Substitutions in a minibinder against an antibiotic biosynthesis monooxygenase

The binder covered a mostly helical surface of an antibiotic biosynthesis monooxygenase from Actinomycetota, where alanine, leucine and phenylalanine side chains lay among charged residues, many of them acidic. All structures and binding changes described here were computed, and none was measured.

Target sequence: MDAGQAFGFLVTLEAIPGRQHDVIEFLKKARQLVEAEHGTRTWYAFRSGSTTFGIFDTFDTADDRGVHLHGEVRAALEEFGDELFSAPPVITPVEVLGSKPRT

Starting binder, 85 residues: DRIATQIFGVRFILKANLKGLEEGLDYAKETGNPNYKEFVPNRREYMLNTKKELEVLEKYSESAELRQLAKEAIEKIDALLKKIQ

Predicted complex (target, then binder):
């Protein structure tokens, strides 16, 4: 399926020490937002260290990725970022080189 | 505390969710995104359900700040529902 795996974002989030539980709650709310986002094929929020979090998501097309970038999760990062993160969120466009569909 | 958590939740709805929903729909429409038609019914249902929850807060919350935020969010939802008819 050519369209289902080409495009993504890797988002890196560094929590202000002491705000980790707030970041977790923020990511739970962000997941609820993305549930309504038709063009977002997959979406993962994760914790990779004590204060280090991230989002990895995928889209069928660059257009769908553009809609996501201008959507609700982006607005949330802009509104709440200074309260939650010790550095600006890093949003890196990625090319998806492979994935394994759930069986 | 409970009131602070509720205020954060309504701030999130108003400043992130509804603002981003409008901007994303506008972007999809302006760029001719082929999935645009599929976004609208899903967003309408979400906004109607969210409005019901906000109406409880606007009517019954002991916090004047929370009641005012809920009112603002409801007004935004009503405007968006009209815009995306």
């Amino acid at each position: 399926m050519d369209a289902g795996q080409a495009f993504g974002f890797l988002v890196t989030l560094e929590a202000i020490p002491g705000r980790q539980h707030d970041v977790i709650e923020f990511l739970k709310k962000a997941r609820q937002l993305v549930e309504a986002e038709h063009g977002t094929r997959t979406w993962y929020a994760f914790r990779s260290g004590s204060t280090t979090f991230g989002i990895f998501d995928t889209f069928d097309t660059a257009d769908d990725r553009g809609v996501h970038l201008h959507g609700e999760v982006r607005a949330a990062l802009e509104e709440f970022g200074d309260e939650l993160f010790s550095a600006p969120p890093v949003i890196t466009p990625v090319e998806v080189l492979g994935s394994k569909p759930r069986t | 505390d409970r009131i602070a958590t509720q205020i954060f939740g309504v701030r999130f709805i108003l400043k992130a969710n509804l603002k981003g929903l409008e901007e994303g729909l506008d972007y999809a429409k302006e760029t001719g995104n082929p999935n645009y038609k599929e976004f609208v019914p899903n967003r309408r249902e979400y906004m109607l359900n969210t409005k019901k929850e906000l109406e409880v807060l606007e009517k019954y919350s002991e916090s004047a700040e929370l009641r005012q935020l809920a009112k603002e969010a409801i007004e935004k939802i009503d405007a968006l529902l009209k815009k995306i008819q």

Each trial altered the incumbent, the best binder so far, and was compared with it.

In trial 1, predicted binding went down with p.Gly20Tyr. This glycine in the binder's first helix had grazed target His70, Gly71, Glu72 and Ala75. The variant could not be placed reliably on the target, but a plausible inference was that the closely approaching helices left no room for a ring.

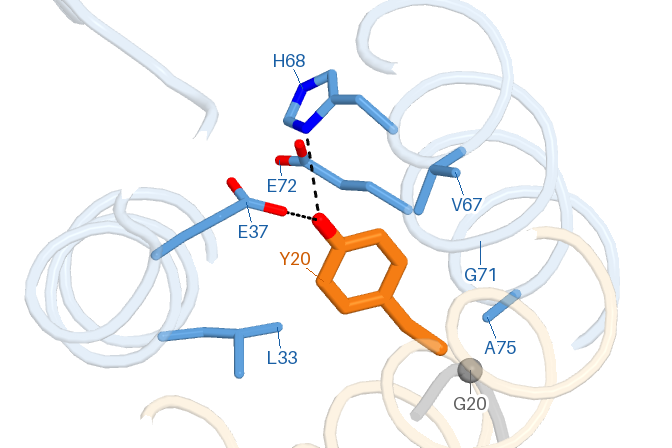
Binder p.Gly20Tyr near target Gly71, Glu72 and Ala75, with the old residue gray, the new one orange and target residues blue. These views use one predicted model apiece and draw its polar contacts as dashes; the text follows the consensus of the predictions, so the two can differ.

Under p.Arg43His, in trial 2, modelled affinity hardly moved, and the incumbent stayed. From the binder's second helix, Arg43 had lain against target Ala36, hydrogen-bonded to its backbone and formed a salt bridge with target Glu72. Histidine only brushed both residues. Either arginine's polar bonds were worth little overall, or a new hydrogen bond from binder Asn42 to target His38 compensated.

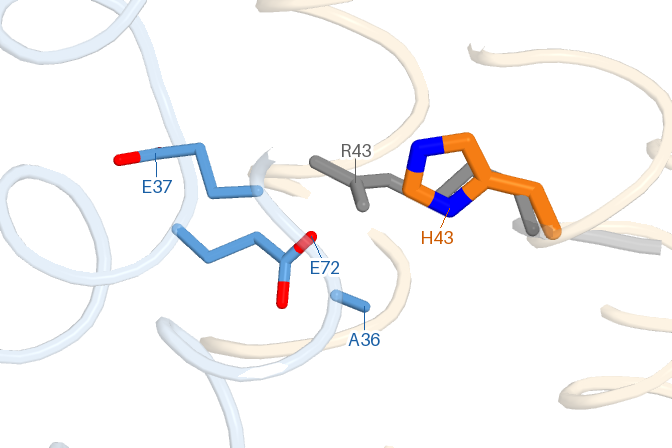
Binder p.Arg43His with target Ala36, Glu37 and Glu72.

Trial 3 introduced p.Glu23Leu and p.Asn35Leu, and the predicted outcome for binding was a decline. Binder Glu23, in the first helix, had skimmed target His70, while binder Asn35, in the loop, had rested on target His38 and hydrogen-bonded to target Asp64. Leucine cannot make that bond, but with no dependable structure and both substitutions present, the cause remained open.

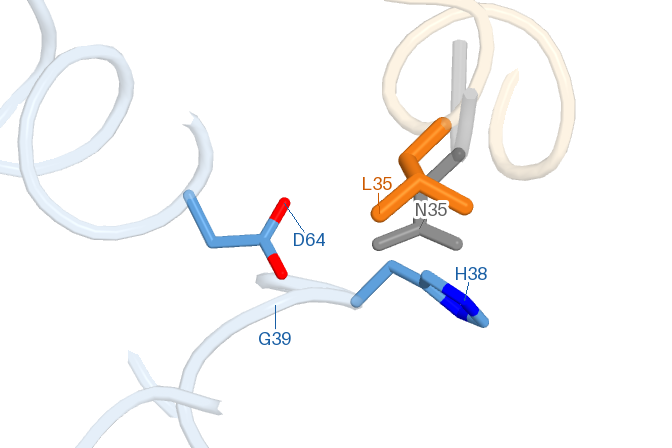
Binder p.Asn35Leu with target His38, Gly39 and Asp64.

Per the model, p.Phe8Val with p.Ala16Val appeared to compromise binding in trial 4. In the binder's first helix, Phe8 had leaned on target Lys29 and Phe80, and Ala16 on target Ala76. The new arrangement was uncertain. Valine may have been too short at one site or too bulky at the other, and it generally suits helices poorly.

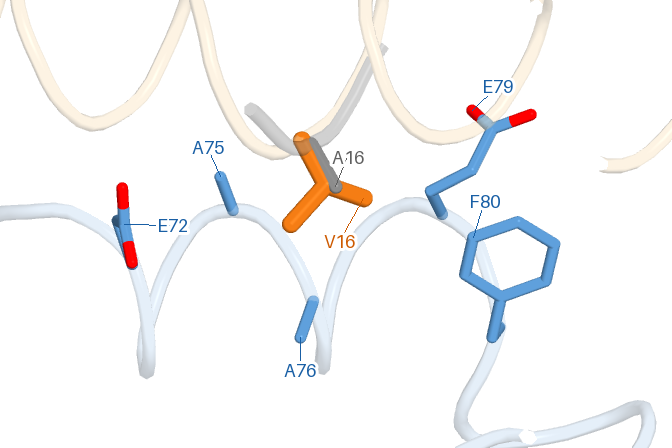
Binder p.Ala16Val with target Ala75, Ala76 and Phe80.

The change in trial 5 was p.Arg11Asn with p.Arg43His, and the computed hold on the target was looser. Binder Arg11, in the first helix, had formed salt bridges with target Glu79 and Glu83 and lain along target Phe80. No trustworthy pose emerged. Since p.Arg43His alone had been about neutral, suspicion fell on the short, uncharged asparagine.

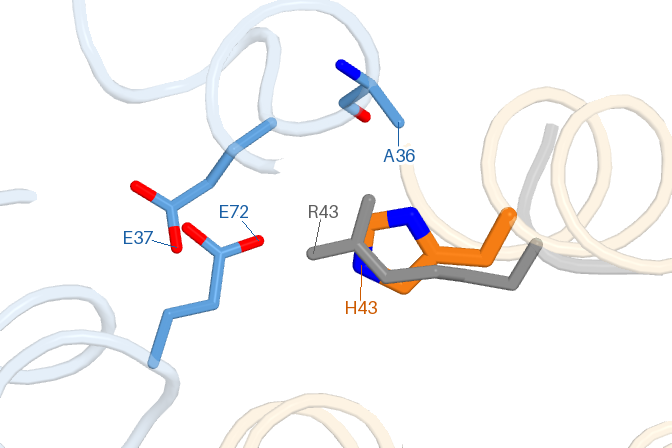
Binder p.Arg43His beside target Ala36, Glu37 and Glu72.

In trial 6, p.Arg11Gln seemed to hurt predicted binding. The variant's contacts could not be assigned. Glutamine retains polarity and some of arginine's reach but no charge, so the result suggested that target Glu79 and Glu83 favored a positive partner.

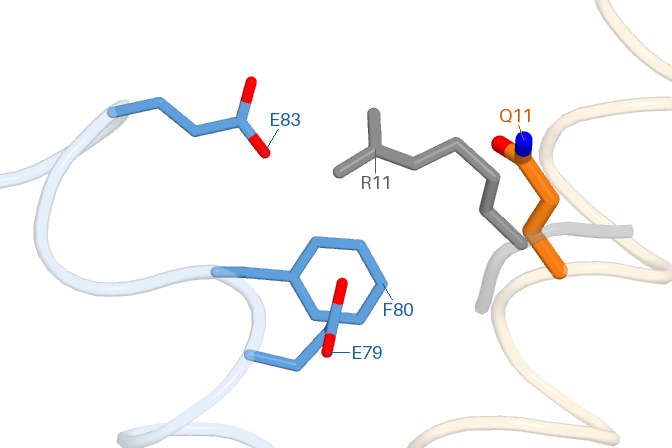
Binder p.Arg11Gln with target Glu79, Phe80 and Glu83.

With p.Asn42Trp and p.Arg43Val, in trial 7, computed binding went down. Both original binder residues had rested against target Ala36, and the variant found no convincing placement. Tryptophan might have crowded this spot, or the branched valine might have unsettled the second helix, but the trial did not separate them.

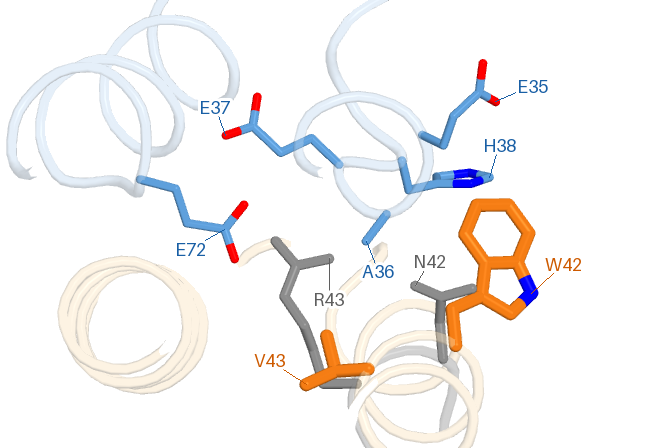
Binder p.Asn42Trp and p.Arg43Val with target Ala36, Glu37, His38 and Glu72.

Under p.Arg11Tyr, in trial 8, predicted affinity moved sharply downward. The complex was too uncertain to inspect. Like asparagine and glutamine, tyrosine could not form arginine's salt bridges to target Glu79 and Glu83, and its rigid ring may also have fitted poorly beside target Phe80. The starting design remained the incumbent.

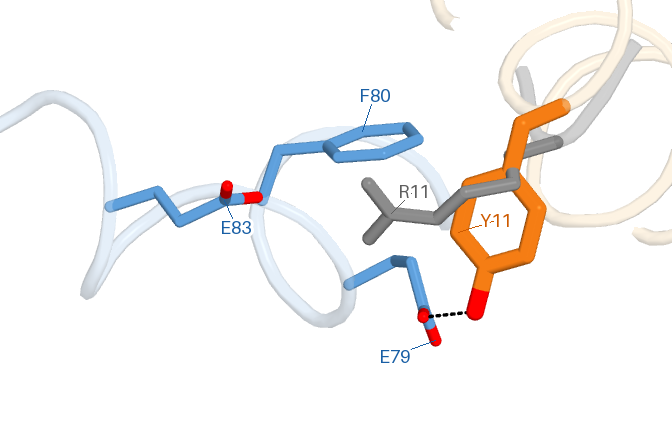
Binder p.Arg11Tyr with target Glu79, Phe80 and Glu83.

Trial 9 made the substitution p.Arg43Phe, and the outcome was a large improvement in predicted binding. Arginine's backbone hydrogen bond and its salt bridge to target Glu72 gave way to a ring nestled against target Leu33, Ala36 and Glu37. This patch apparently rewarded nonpolar coverage, which the smaller, more polar histidine had not supplied. Elsewhere, binder Phe8 traded target Lys29 for target Asp22 and Glu25. The variant became the incumbent.

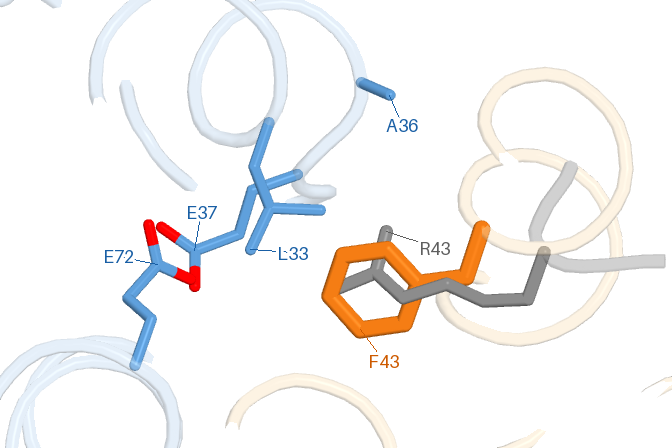
Binder p.Arg43Phe with target Leu33, Ala36, Glu37 and Glu72.

Per the prediction, p.Leu21Ile with p.Asn35His appeared roughly neutral in trial 10. In the binder's first helix, Ile21 met target Leu33 just as the incumbent's leucine did. Binder His35 preserved asparagine's contact with target His38 and its hydrogen bond to target Asp64. The replacements seemed to do the same jobs, and neither was kept.

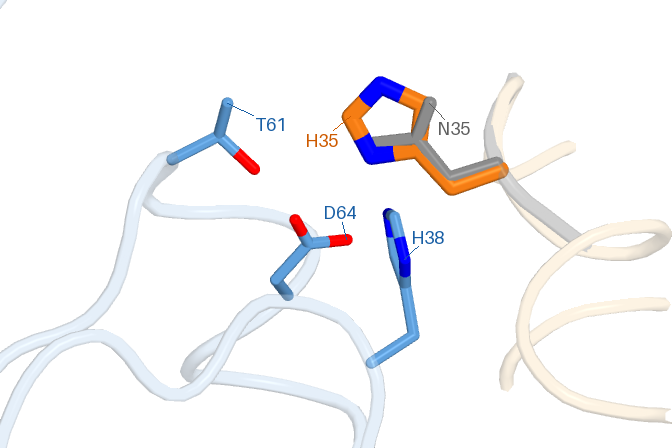
Binder p.Asn35His with target His38, Thr61 and Asp64.

The change in trial 11 was p.Phe39Tyr, and the modelled hold on the target was tighter. The ring, on the binder's second helix, stayed against target Glu37, His38 and Val67, and now hydrogen-bonded to target Asp64 and the backbone of target Gly39. The added hydroxyl probably helped by reaching polar partners while preserving the aromatic packing. It was carried forward alongside binder Phe43.

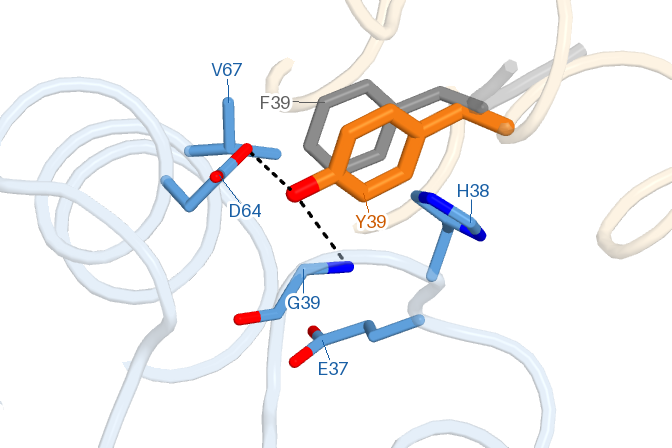
Binder p.Phe39Tyr with target Glu37, His38, Gly39, Asp64 and Val67.

In trial 12, p.Ile13Lys seemed to hurt predicted binding badly. Binder Ile13, in the first helix, had only just reached target Lys29, and lysine found no lasting partner. Binder Thr5 lost target Glu25, and binder Phe8 lost target Asp22 and Leu84. Repulsion between the lysines may have displaced that end of the helix, which would explain how so marginal a position mattered.

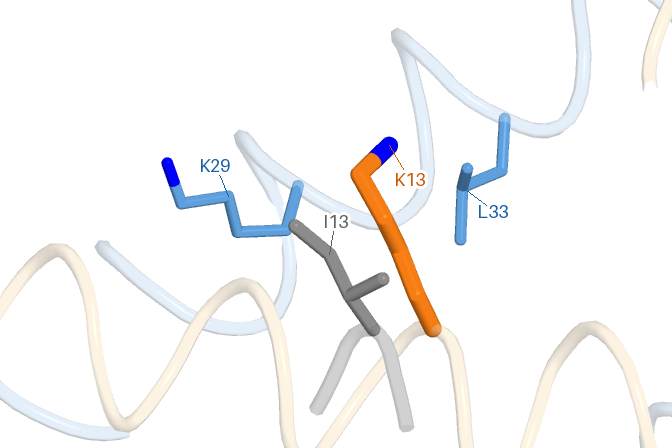
Binder p.Ile13Lys with target Lys29 and Leu33.

With p.Tyr46Thr, in trial 13, computed binding went down steeply. Binder Tyr46 had extended from the second helix to cover target Gln32 and Leu33, whereas threonine met target Ala36 instead. The same contacts of binder Thr5 and Phe8 disappeared as in the preceding trial. The large ring likely provided reach and buried surface that threonine could not replace.

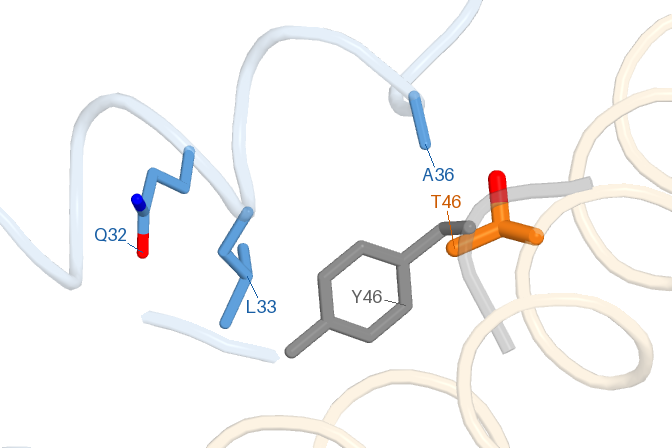
Binder p.Tyr46Thr with target Gln32, Leu33 and Ala36.

Under p.Ala28Leu and p.Tyr39Ser, in trial 14, modelled affinity moved far downward. Binder Leu28, in the first helix, engaged target Val67 more fully than alanine had. Binder Ser39, however, scarcely reached target His38 and lost tyrosine's packing and hydrogen bonds, and the salt bridge from binder Arg11 to target Glu79 also went. Loss of the ring was the likelier cause, although neither substitution was tested alone.

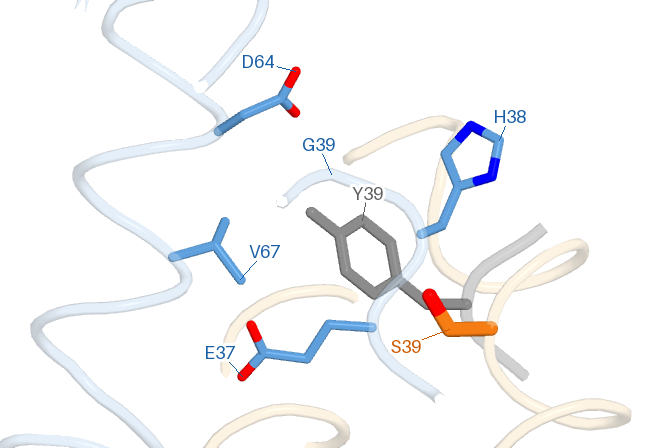
Binder p.Tyr39Ser with target His38, Gly39, Asp64 and Val67.

Trial 15 brought p.Phe12Ile and p.Glu23Asp to the binder's first helix, and the predicted outcome for binding was an improvement. Binder Ile12 kept target Phe26, Lys29 and Phe80, gave up target Ala30 and Ala76, and added target Glu25. Binder Asp23, like the glutamate, made only glancing contacts around target His70 and Gly71. Binder Ile13 settled onto target Lys29, and binder Lys15 and Ala16 onto target Phe80. A smaller residue at binder position 12 may have let the helix sit closer, but the gain belonged to the pair, and both joined the incumbent.

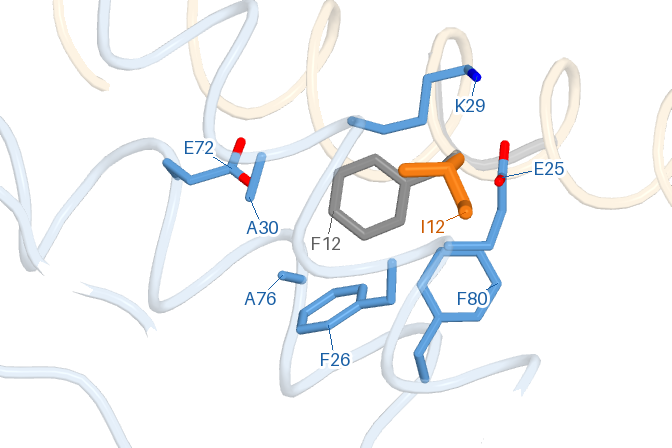
Binder p.Phe12Ile with target Glu25, Phe26, Lys29 and Phe80.

The change in trial 16 was p.Lys15Glu, and the expected hold on the target was much looser. Binder Lys15 had stretched from the first helix across target Glu79 and Phe80. The variant's position could not be established, but an acid beside target Glu79 would plausibly be repelled. The incumbent was retained.

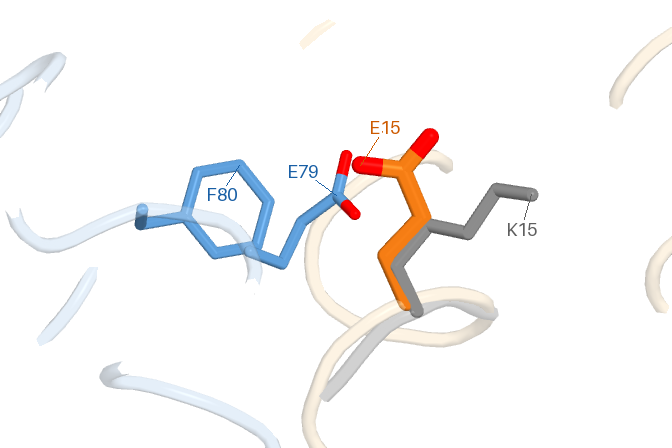
Binder p.Lys15Glu, laid onto the earlier design's pose, with target Glu79 and Phe80.

The best design overall was that of trial 15, which carried p.Phe12Ile, p.Glu23Asp, p.Phe39Tyr and p.Arg43Phe. It ranked far above the start in predicted binding, and its interface was modelled with confidence.

Final sequence: DRIATQIFGVRIILKANLKGLEDGLDYAKETGNPNYKEYVPNFREYMLNTKKELEVLEKYSESAELRQLAKEAIEKIDALLKKIQ

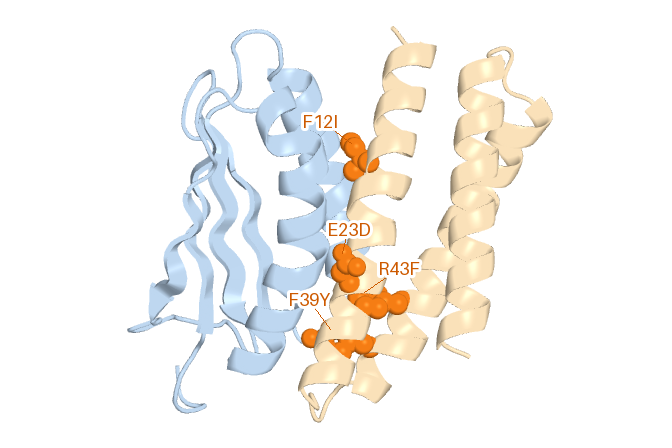
The whole final complex, with the target pale blue, the binder pale orange and side chains that differ from the start as orange spheres.

Along the binder's first helix, the predictions favored arginine at position 11 and lysine at 15, facing the acidic edge formed by target Glu79 and Glu83. Beside them, the best design placed nonpolar Phe8, Ile12 and a small Ala16 around target Phe80, although those positions were varied only in paired substitutions. On the binder's second helix, the predictions favored aromatic side chains: Phe43 and Tyr46 over target Leu33 and its neighbors, and Tyr39, whose hydroxyl could reach target Gly39 and Asp64.

The predictions argued against removing the charge at binder position 11, reversing it at 15, placing lysine at 13 near target Lys29, or putting a bulky ring at binder position 20. They also disfavored shortening binder Tyr46 and, less certainly, binder Tyr39. Charge pairing was not equally valuable everywhere, since at binder position 43 the model preferred a well-seated nonpolar ring to a salt bridge.